Ranking minibinder mutants against a Leptospira protein

The target is a putative anti-anti-sigma regulatory factor from Leptospira.

Target sequence: MNPKVFRLDSVDLNVRIKMVTELTTEKSYLIESNRLDLYSAQGLEEEMTKLFQKGMSVIYIDFSNVEEVSSAVLGLFLYKKVMFQKQGVRLFLINVKPQIQKILKILHLSGHLLP

Starting binder: MSRRERIRRRARRRPRSEESFERFYRRHLRDVEPSEEGKRRAEERKRDGFPLAEGARRRDGTEVVLYVDAEEGALYGEEVDGDEVEVERVYLPD

Predicted complex (target, then binder):
Amino acid sequence: MNPKVFRLDSVDLNVRIKMVTELTTEKSYLIESNRLDLYSAQGLEEEMTKLFQKGMSVIYIDFSNVEEVSSAVLGLFLYKKVMFQKQGVRLFLINVKPQIQKILKILHLSGHLLP
Amino acid sequence: MSRRERIRRRARRRPRSEESFERFYRRHLRDVEPSEEGKRRAEERKRDGFPLAEGARRRDGTEVVLYVDAEEGALYGEEVDGDEVEVERVYLPD
């Protein structure tokens, strides 16, 4: 059985996350939503907090489905990156589509969020 | 002086702290709703050079515009309804 997609309410205002890969100290989590904006990402911070487990070294957030992202959500990932780094855990976005990579580069966020 | 530069100068006067990320999240990103006035102001910020600006209404009813200032390495939350623009600044990590 695949890990369950977490839903916080019945409308499409929330991001769904599914754990895809678990190695000893690395975990990869797939975002199933195509759009990550302020409204669709409600509850995402709480879901990301639940991803932390003692002994981890890196968390990857798989962006392969993500077509759109907003400043607010990029801010959230930066916030979580700082919080995880305090716990000794690195946070990175992976499989980021070219159009989003261009946005990250323009905003000087590539070095912060991409491996 | 451009509006972009005025925003940056005002923001530079605010002290940076790590607690700012948590406060910023709780204030601006948690439990928000769509805001038409916030969206209108966000379009102005996009024209000012903040292309991912987005408007929202916080749970307390305050309408805001959220945007990234890549040159400053900062995330801003700007309240729509003030006589003067309140800008909250959260510095990005290295």

However plausible they look, all structures and binding effects here are computed predictions, not measurements.

Problem 1. The starting binder is the first reference, meaning the best design so far. How does a mutant with E33Y+P34L+E54Y, in a loop and strand 2, compare?

Solution. It ranks lower. In the reference, binder P34 rests on target Y39, which binder E33 only grazes, and binder E54 hydrogen-bonds to target S70 and the backbone of target L38. Tyrosine removes a negative charge near the target's acidic D37, but may not reproduce those bonds. The mutant cannot be placed reliably, and no single edit can be blamed.

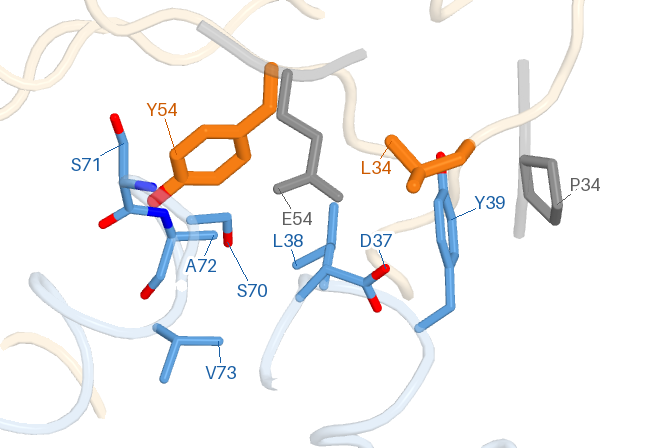
E54Y+P34L overlaid on the reference pose near target D37, L38, Y39 and S70, with old side chains gray, new ones orange and target residues blue. Each close-up shows one of several predicted models, with close polar atoms joined by dashes; a bond that most other predictions lack is treated as absent in the text.

Problem 2. What does Y25K, in binder helix 2, do?

Solution. Predicted binding is reduced. The tyrosine lies against target E45 and L76. Lysine could in principle pair with that glutamate, yet the mutant has no dependable pose, suggesting that a broad ring serves better here than a positive charge.

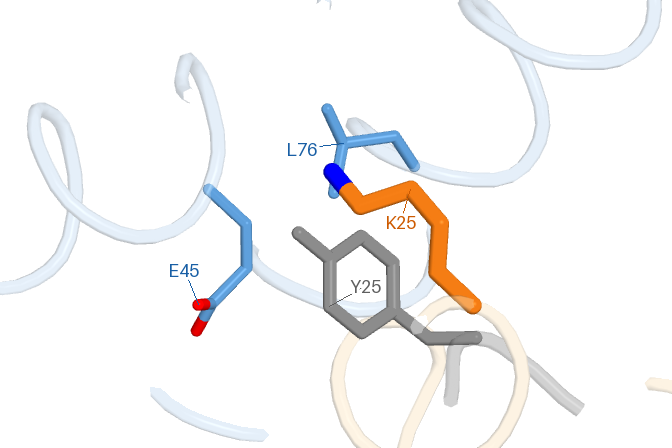
Y25K overlaid on the reference pose beside target E45 and L76.

Problem 3. How does Y25L fare at the same site?

Solution. This mutant also ranks lower, and its placement is uncertain. Leucine is hydrophobic, but it is shorter and has neither ring nor hydroxyl, so it may fail to span target E45 and L76.

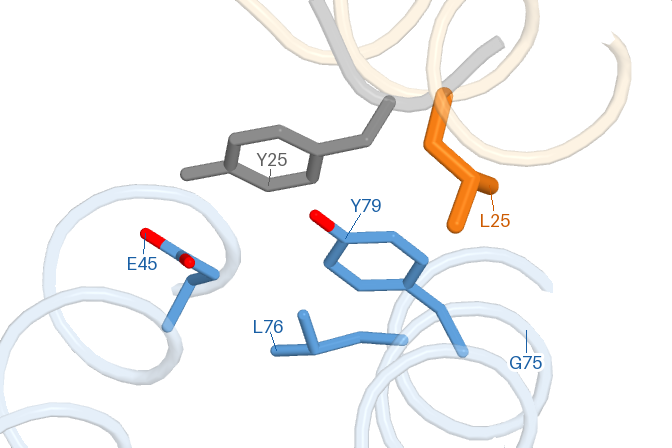
Y25L with target E45, G75, L76 and Y79.

Problem 4. What follows from G49L, in a binder loop?

Solution. The edit reduces predicted binding. The glycine has no lasting contact with the target and the mutant has no trustworthy pose, so contacts do not explain the result. The loop may need glycine's backbone freedom.

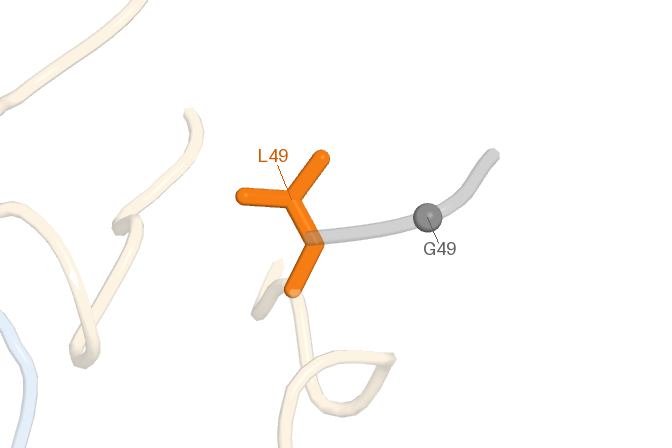
G49L overlaid on the reference pose, with no target residue near enough to draw.

Problem 5. Where do the loop edits L52V+A70L+D94T place the binder?

Solution. It ranks lower than the reference. Before the edits, binder L52 touches target S71 and I103, binder A70 meets target L107, and binder D94 skims target H112. Shortening one hydrophobic side chain while enlarging another could spoil the fit, but the new contacts are uncertain and the effects cannot be separated.

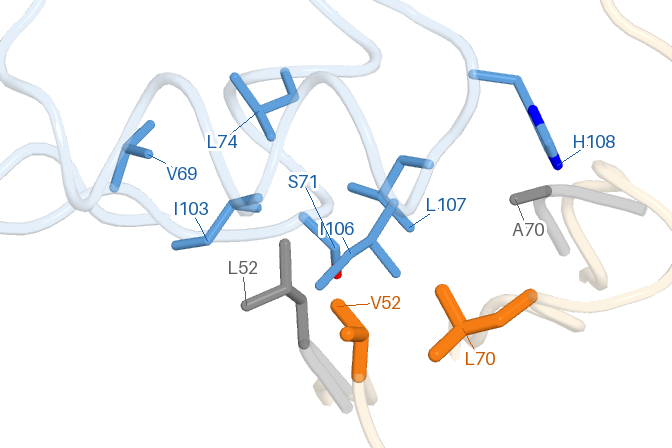
L52V+A70L near target S71, I103, I106 and L107.

Problem 6. What is the effect of R16L+A70V+G73P, all in binder loops?

Solution. Predicted binding is greatly improved, and this mutant becomes the reference. Binder V70 covers target I106 as well as L107, whereas alanine reaches only the latter. Binder P73 gains a contact with target H108, while binder position 16 has no steady partner before or after. Elsewhere, binder L52 and E54 gain packing against target S70, though contacts with target L76 and L78 drop away. Fuller hydrophobic packing and a stiffer loop are plausible causes, but this comparison cannot divide the credit.

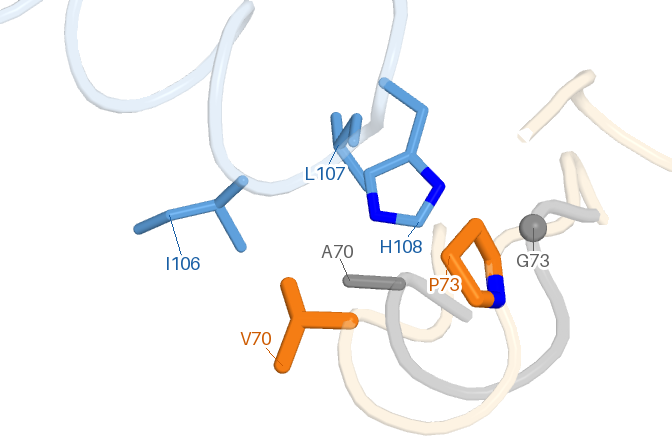
A70V+G73P beside target I106, L107 and H108, with the old binder overlaid on the new pose.

Problem 7. How does the binder respond to the loop edit V70I?

Solution. It ranks lower. Isoleucine touches the same target residues, I106 and L107, but binder L52 loses its contact with target S70 and its backbone-to-backbone hydrogen bond with target S71. The extra carbon may nudge the binder out of register.

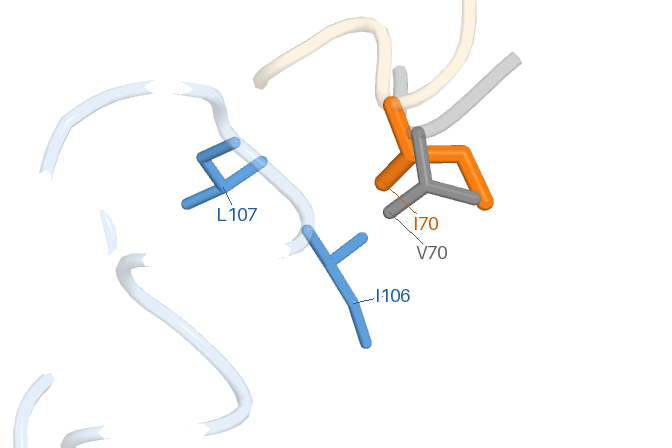
V70I against target I106 and L107.

Problem 8. What happens with P34V+R45M+A56Y, in a binder loop, helix 3 and strand 2 respectively?

Solution. Predicted binding is sharply reduced, and no reliable complex emerges. In the reference, binder P34 and A56 both touch target Y39, the alanine also meets target L38, and binder R45 has no stable target contact. Losing proline's rigidity or forcing a ring into alanine's space could each be responsible.

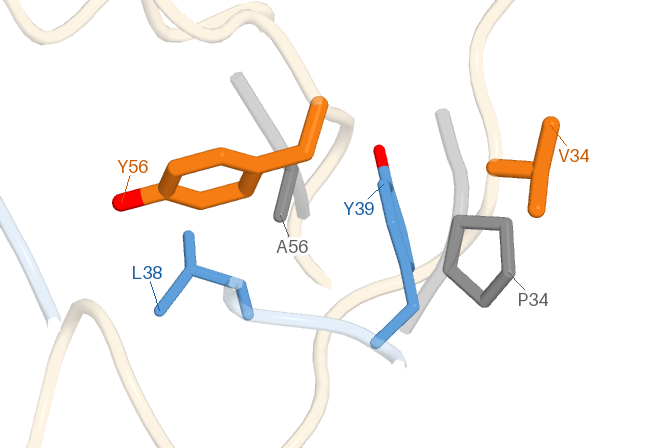
A56Y+P34V beside target L38 and Y39.

Problem 9. How does G55F, in binder strand 2, rank?

Solution. It ranks far lower. The glycine backbone hydrogen-bonds to target Y39, whereas phenylalanine loses that bond and merely brushes target L38. Binder D31 also loses its hydrogen bond to target Q42. Despite new contacts elsewhere, the strand probably needs to lie too close to the target to admit a bulky side chain.

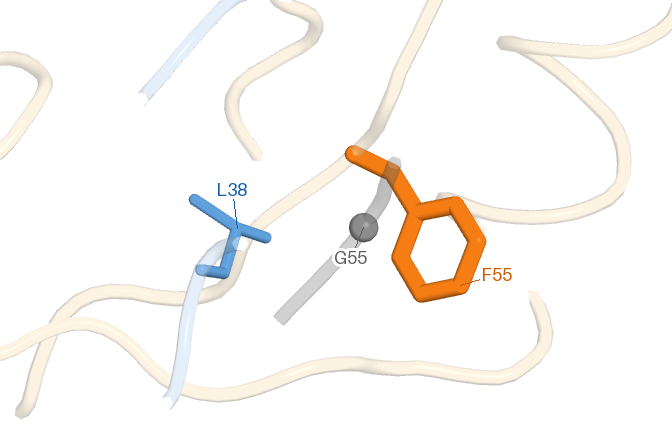
G55F next to target L38.

Problem 10. What does E18N, in binder helix 2, change?

Solution. Predicted binding is reduced. Glutamate touches target V82 and K86 and forms a salt bridge with the lysine. The shorter, neutral asparagine keeps only the valine contact, so lost reach and charge are likely causes.

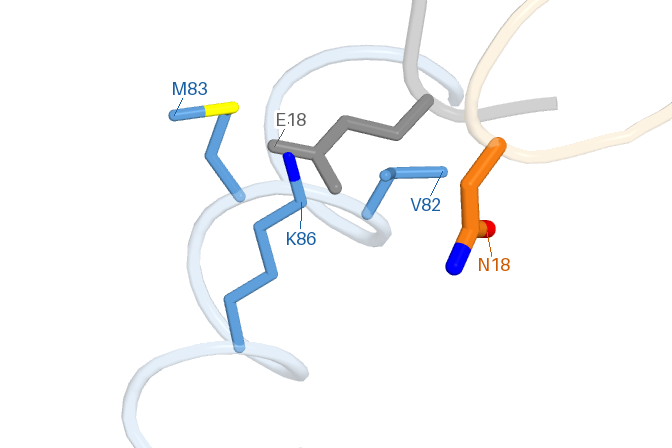
E18N with target V82, M83 and K86.

Problem 11. How does the binder loop edit L52F compare?

Solution. The mutant ranks lower. Phenylalanine reaches target I106 and L107, but gives up leucine's contact with target S70 and the backbone-to-backbone bond with target S71, although another hydrogen bond to that serine survives. Added hydrophobic contact apparently does not repay the disturbed backbone pairing.

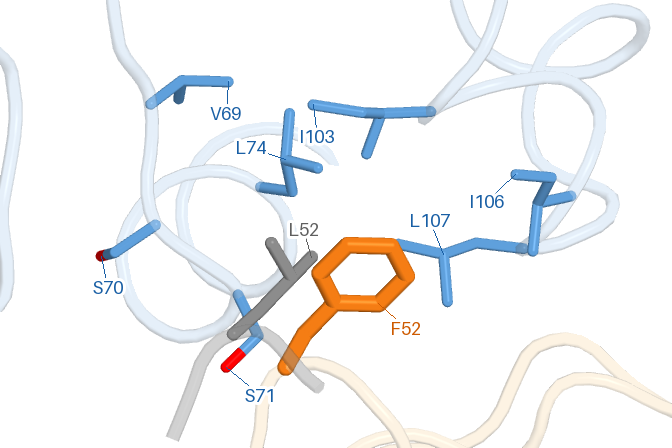
L52F among target S70, S71, I106 and L107.

Problem 12. What comes of Y25L+G55E+P73N, spread over binder helix 2, strand 2 and a loop?

Solution. Predicted binding is greatly reduced, leaving the pose unresolved. In the reference, binder Y25 lies on target E45 and Y79, binder G55 bonds to target Y39, and binder P73 meets target H108. Y25L is unfavorable alone in the starting binder and may contribute, but all three sites change together.

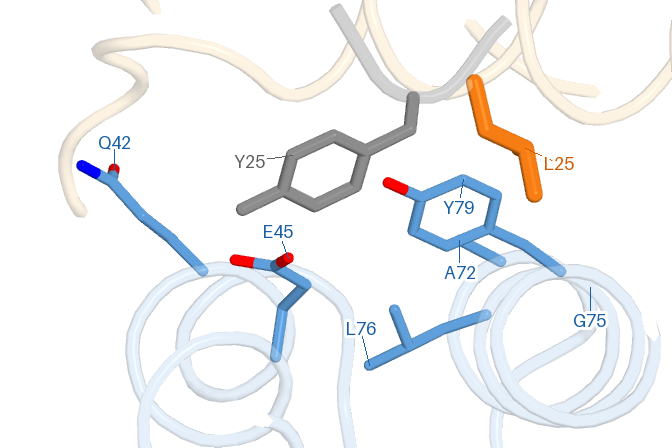
Y25L near target E45, L76 and Y79.

Problem 13. Where does the binder loop edit E33V rank?

Solution. It ranks higher and is carried into the reference. Both side chains only graze target Y39, so the contacts offer no explanation. Valine may restrain the loop, or removing a negative charge may help.

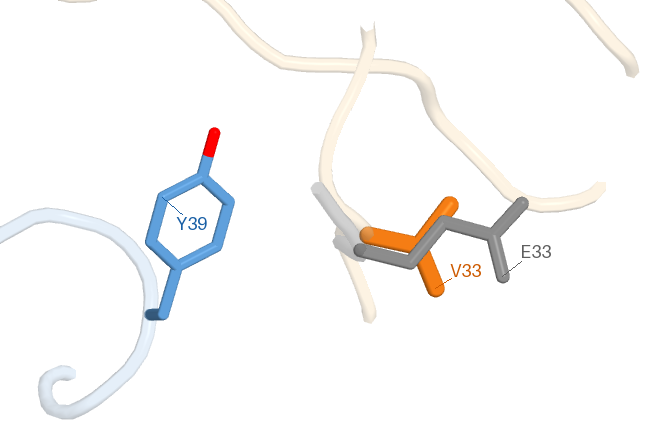
E33V beside target Y39.

Problem 14. How does the binder fare with Y25L+V70D+V80P, in helix 2, a loop and strand 4?

Solution. It ranks much lower. Binder L25 loses the tyrosine's contacts with target E45, L76 and Y79. Binder D70 hardly reaches target I106, where valine fits closely, and brings a charge to a hydrophobic patch. Binder position 80 stays off the interface, though proline could disrupt its strand. Any of these may contribute.

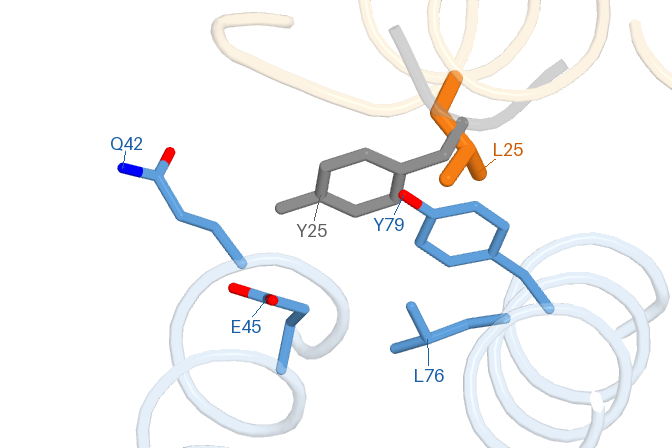
Y25L with target Q42, E45, L76 and Y79.

Problem 15. What does the binder loop edit V70A do by itself?

Solution. Predicted binding is strongly reduced. Alanine makes a backbone hydrogen bond to target H108 but loses the packing against target I106, and the salt bridge from binder E18 to target K86 disappears. This isolates valine's value. Since isoleucine also ranks lower, the site seems to select closely for size.

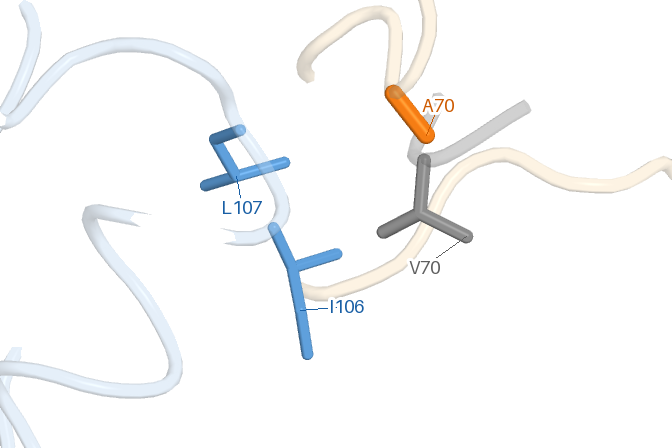
V70A next to target I106 and L107.

Problem 16. What is the outcome of F21I, in binder helix 2?

Solution. Predicted binding is much improved, making this mutant the reference. Isoleucine keeps the ring's target partners, L78, Y79 and V82. Around it, binder L16 now touches target L78, binder Y25 hydrogen-bonds to target E45, and the backbone of binder V33 bonds to target Y39, while binder A56 and L66 leave target L38. The smaller side chain may let the helix settle more snugly.

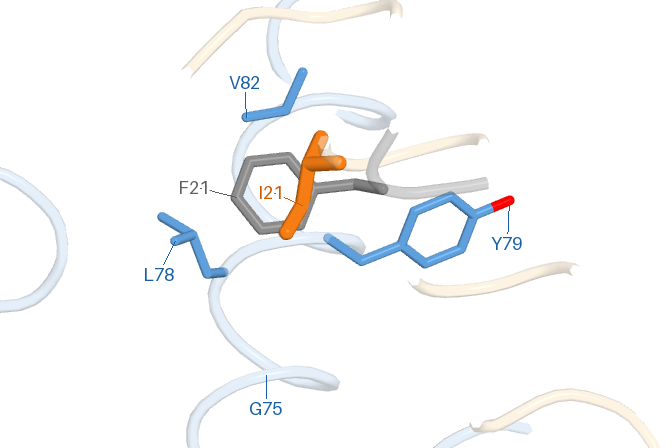
F21I among target G75, L78, Y79 and V82.

Problem 17. How does Y25K+P34V+L75A, in binder helix 2, a loop and strand 4, compare?

Solution. It ranks far lower, with no clear placement on the target. The edits remove the tyrosine bonded to target E45, the proline on target Y39 and the leucine covering target G75. Lost packing is a reasonable inference, though only Y25K has been tested alone.

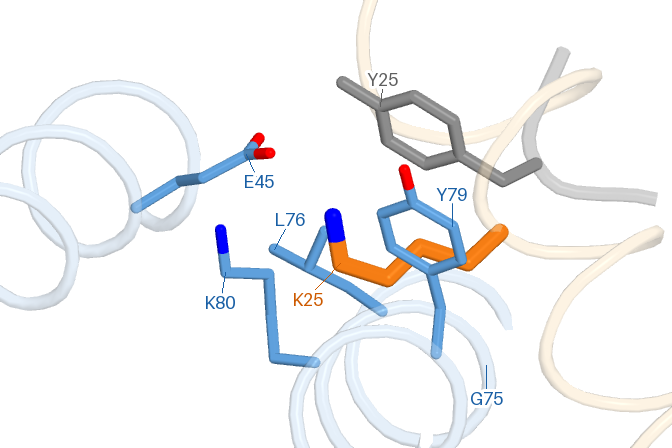
Y25K overlaid on the reference pose near target E45, G75, L76 and Y79.

The best design overall is the mutant from Problem 16. It carries R16L+F21I+E33V+A70V+G73P, ranks far higher than the start and has a confidently predicted interface.

Final binder: MSRRERIRRRARRRPLSEESIERFYRRHLRDVVPSEEGKRRAEERKRDGFPLAEGARRRDGTEVVLYVDVEEPALYGEEVDGDEVEVERVYLPD

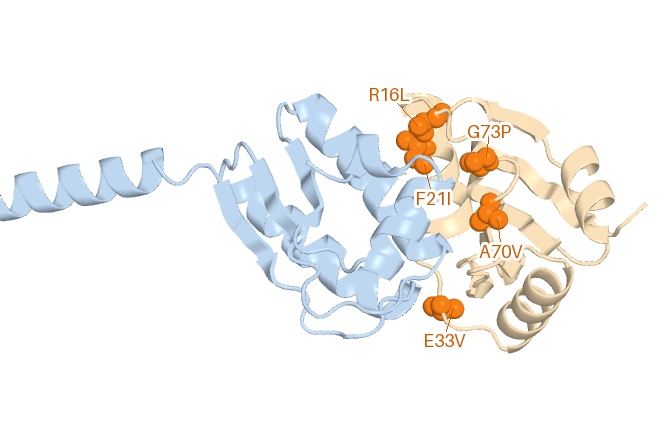
The final complex, with the target pale blue, the binder pale orange and side chains that differ from the start as orange spheres.

Against this target, the predictions favor hydrophobic side chains of closely matched size. Binder position 21 prefers isoleucine to phenylalanine against target L78, Y79 and V82. Binder position 70 prefers valine to alanine or isoleucine beside target I106, and binder position 52 prefers leucine to phenylalanine, preserving backbone pairing with target S71.

They also favor tyrosine at binder position 25, spanning target E45, L76 and Y79, and glutamate at binder position 18, within reach of target K86. Near target Y39, the binder does best with G55 and V33. Binder L16, P34, E54, P73 and L75 add modelled contacts, although none is tested singly. The changes to avoid are added bulk where the backbones meet, loss of the binder's Y25 ring, and large replacements for its glycines, even G49, which lies off the interface.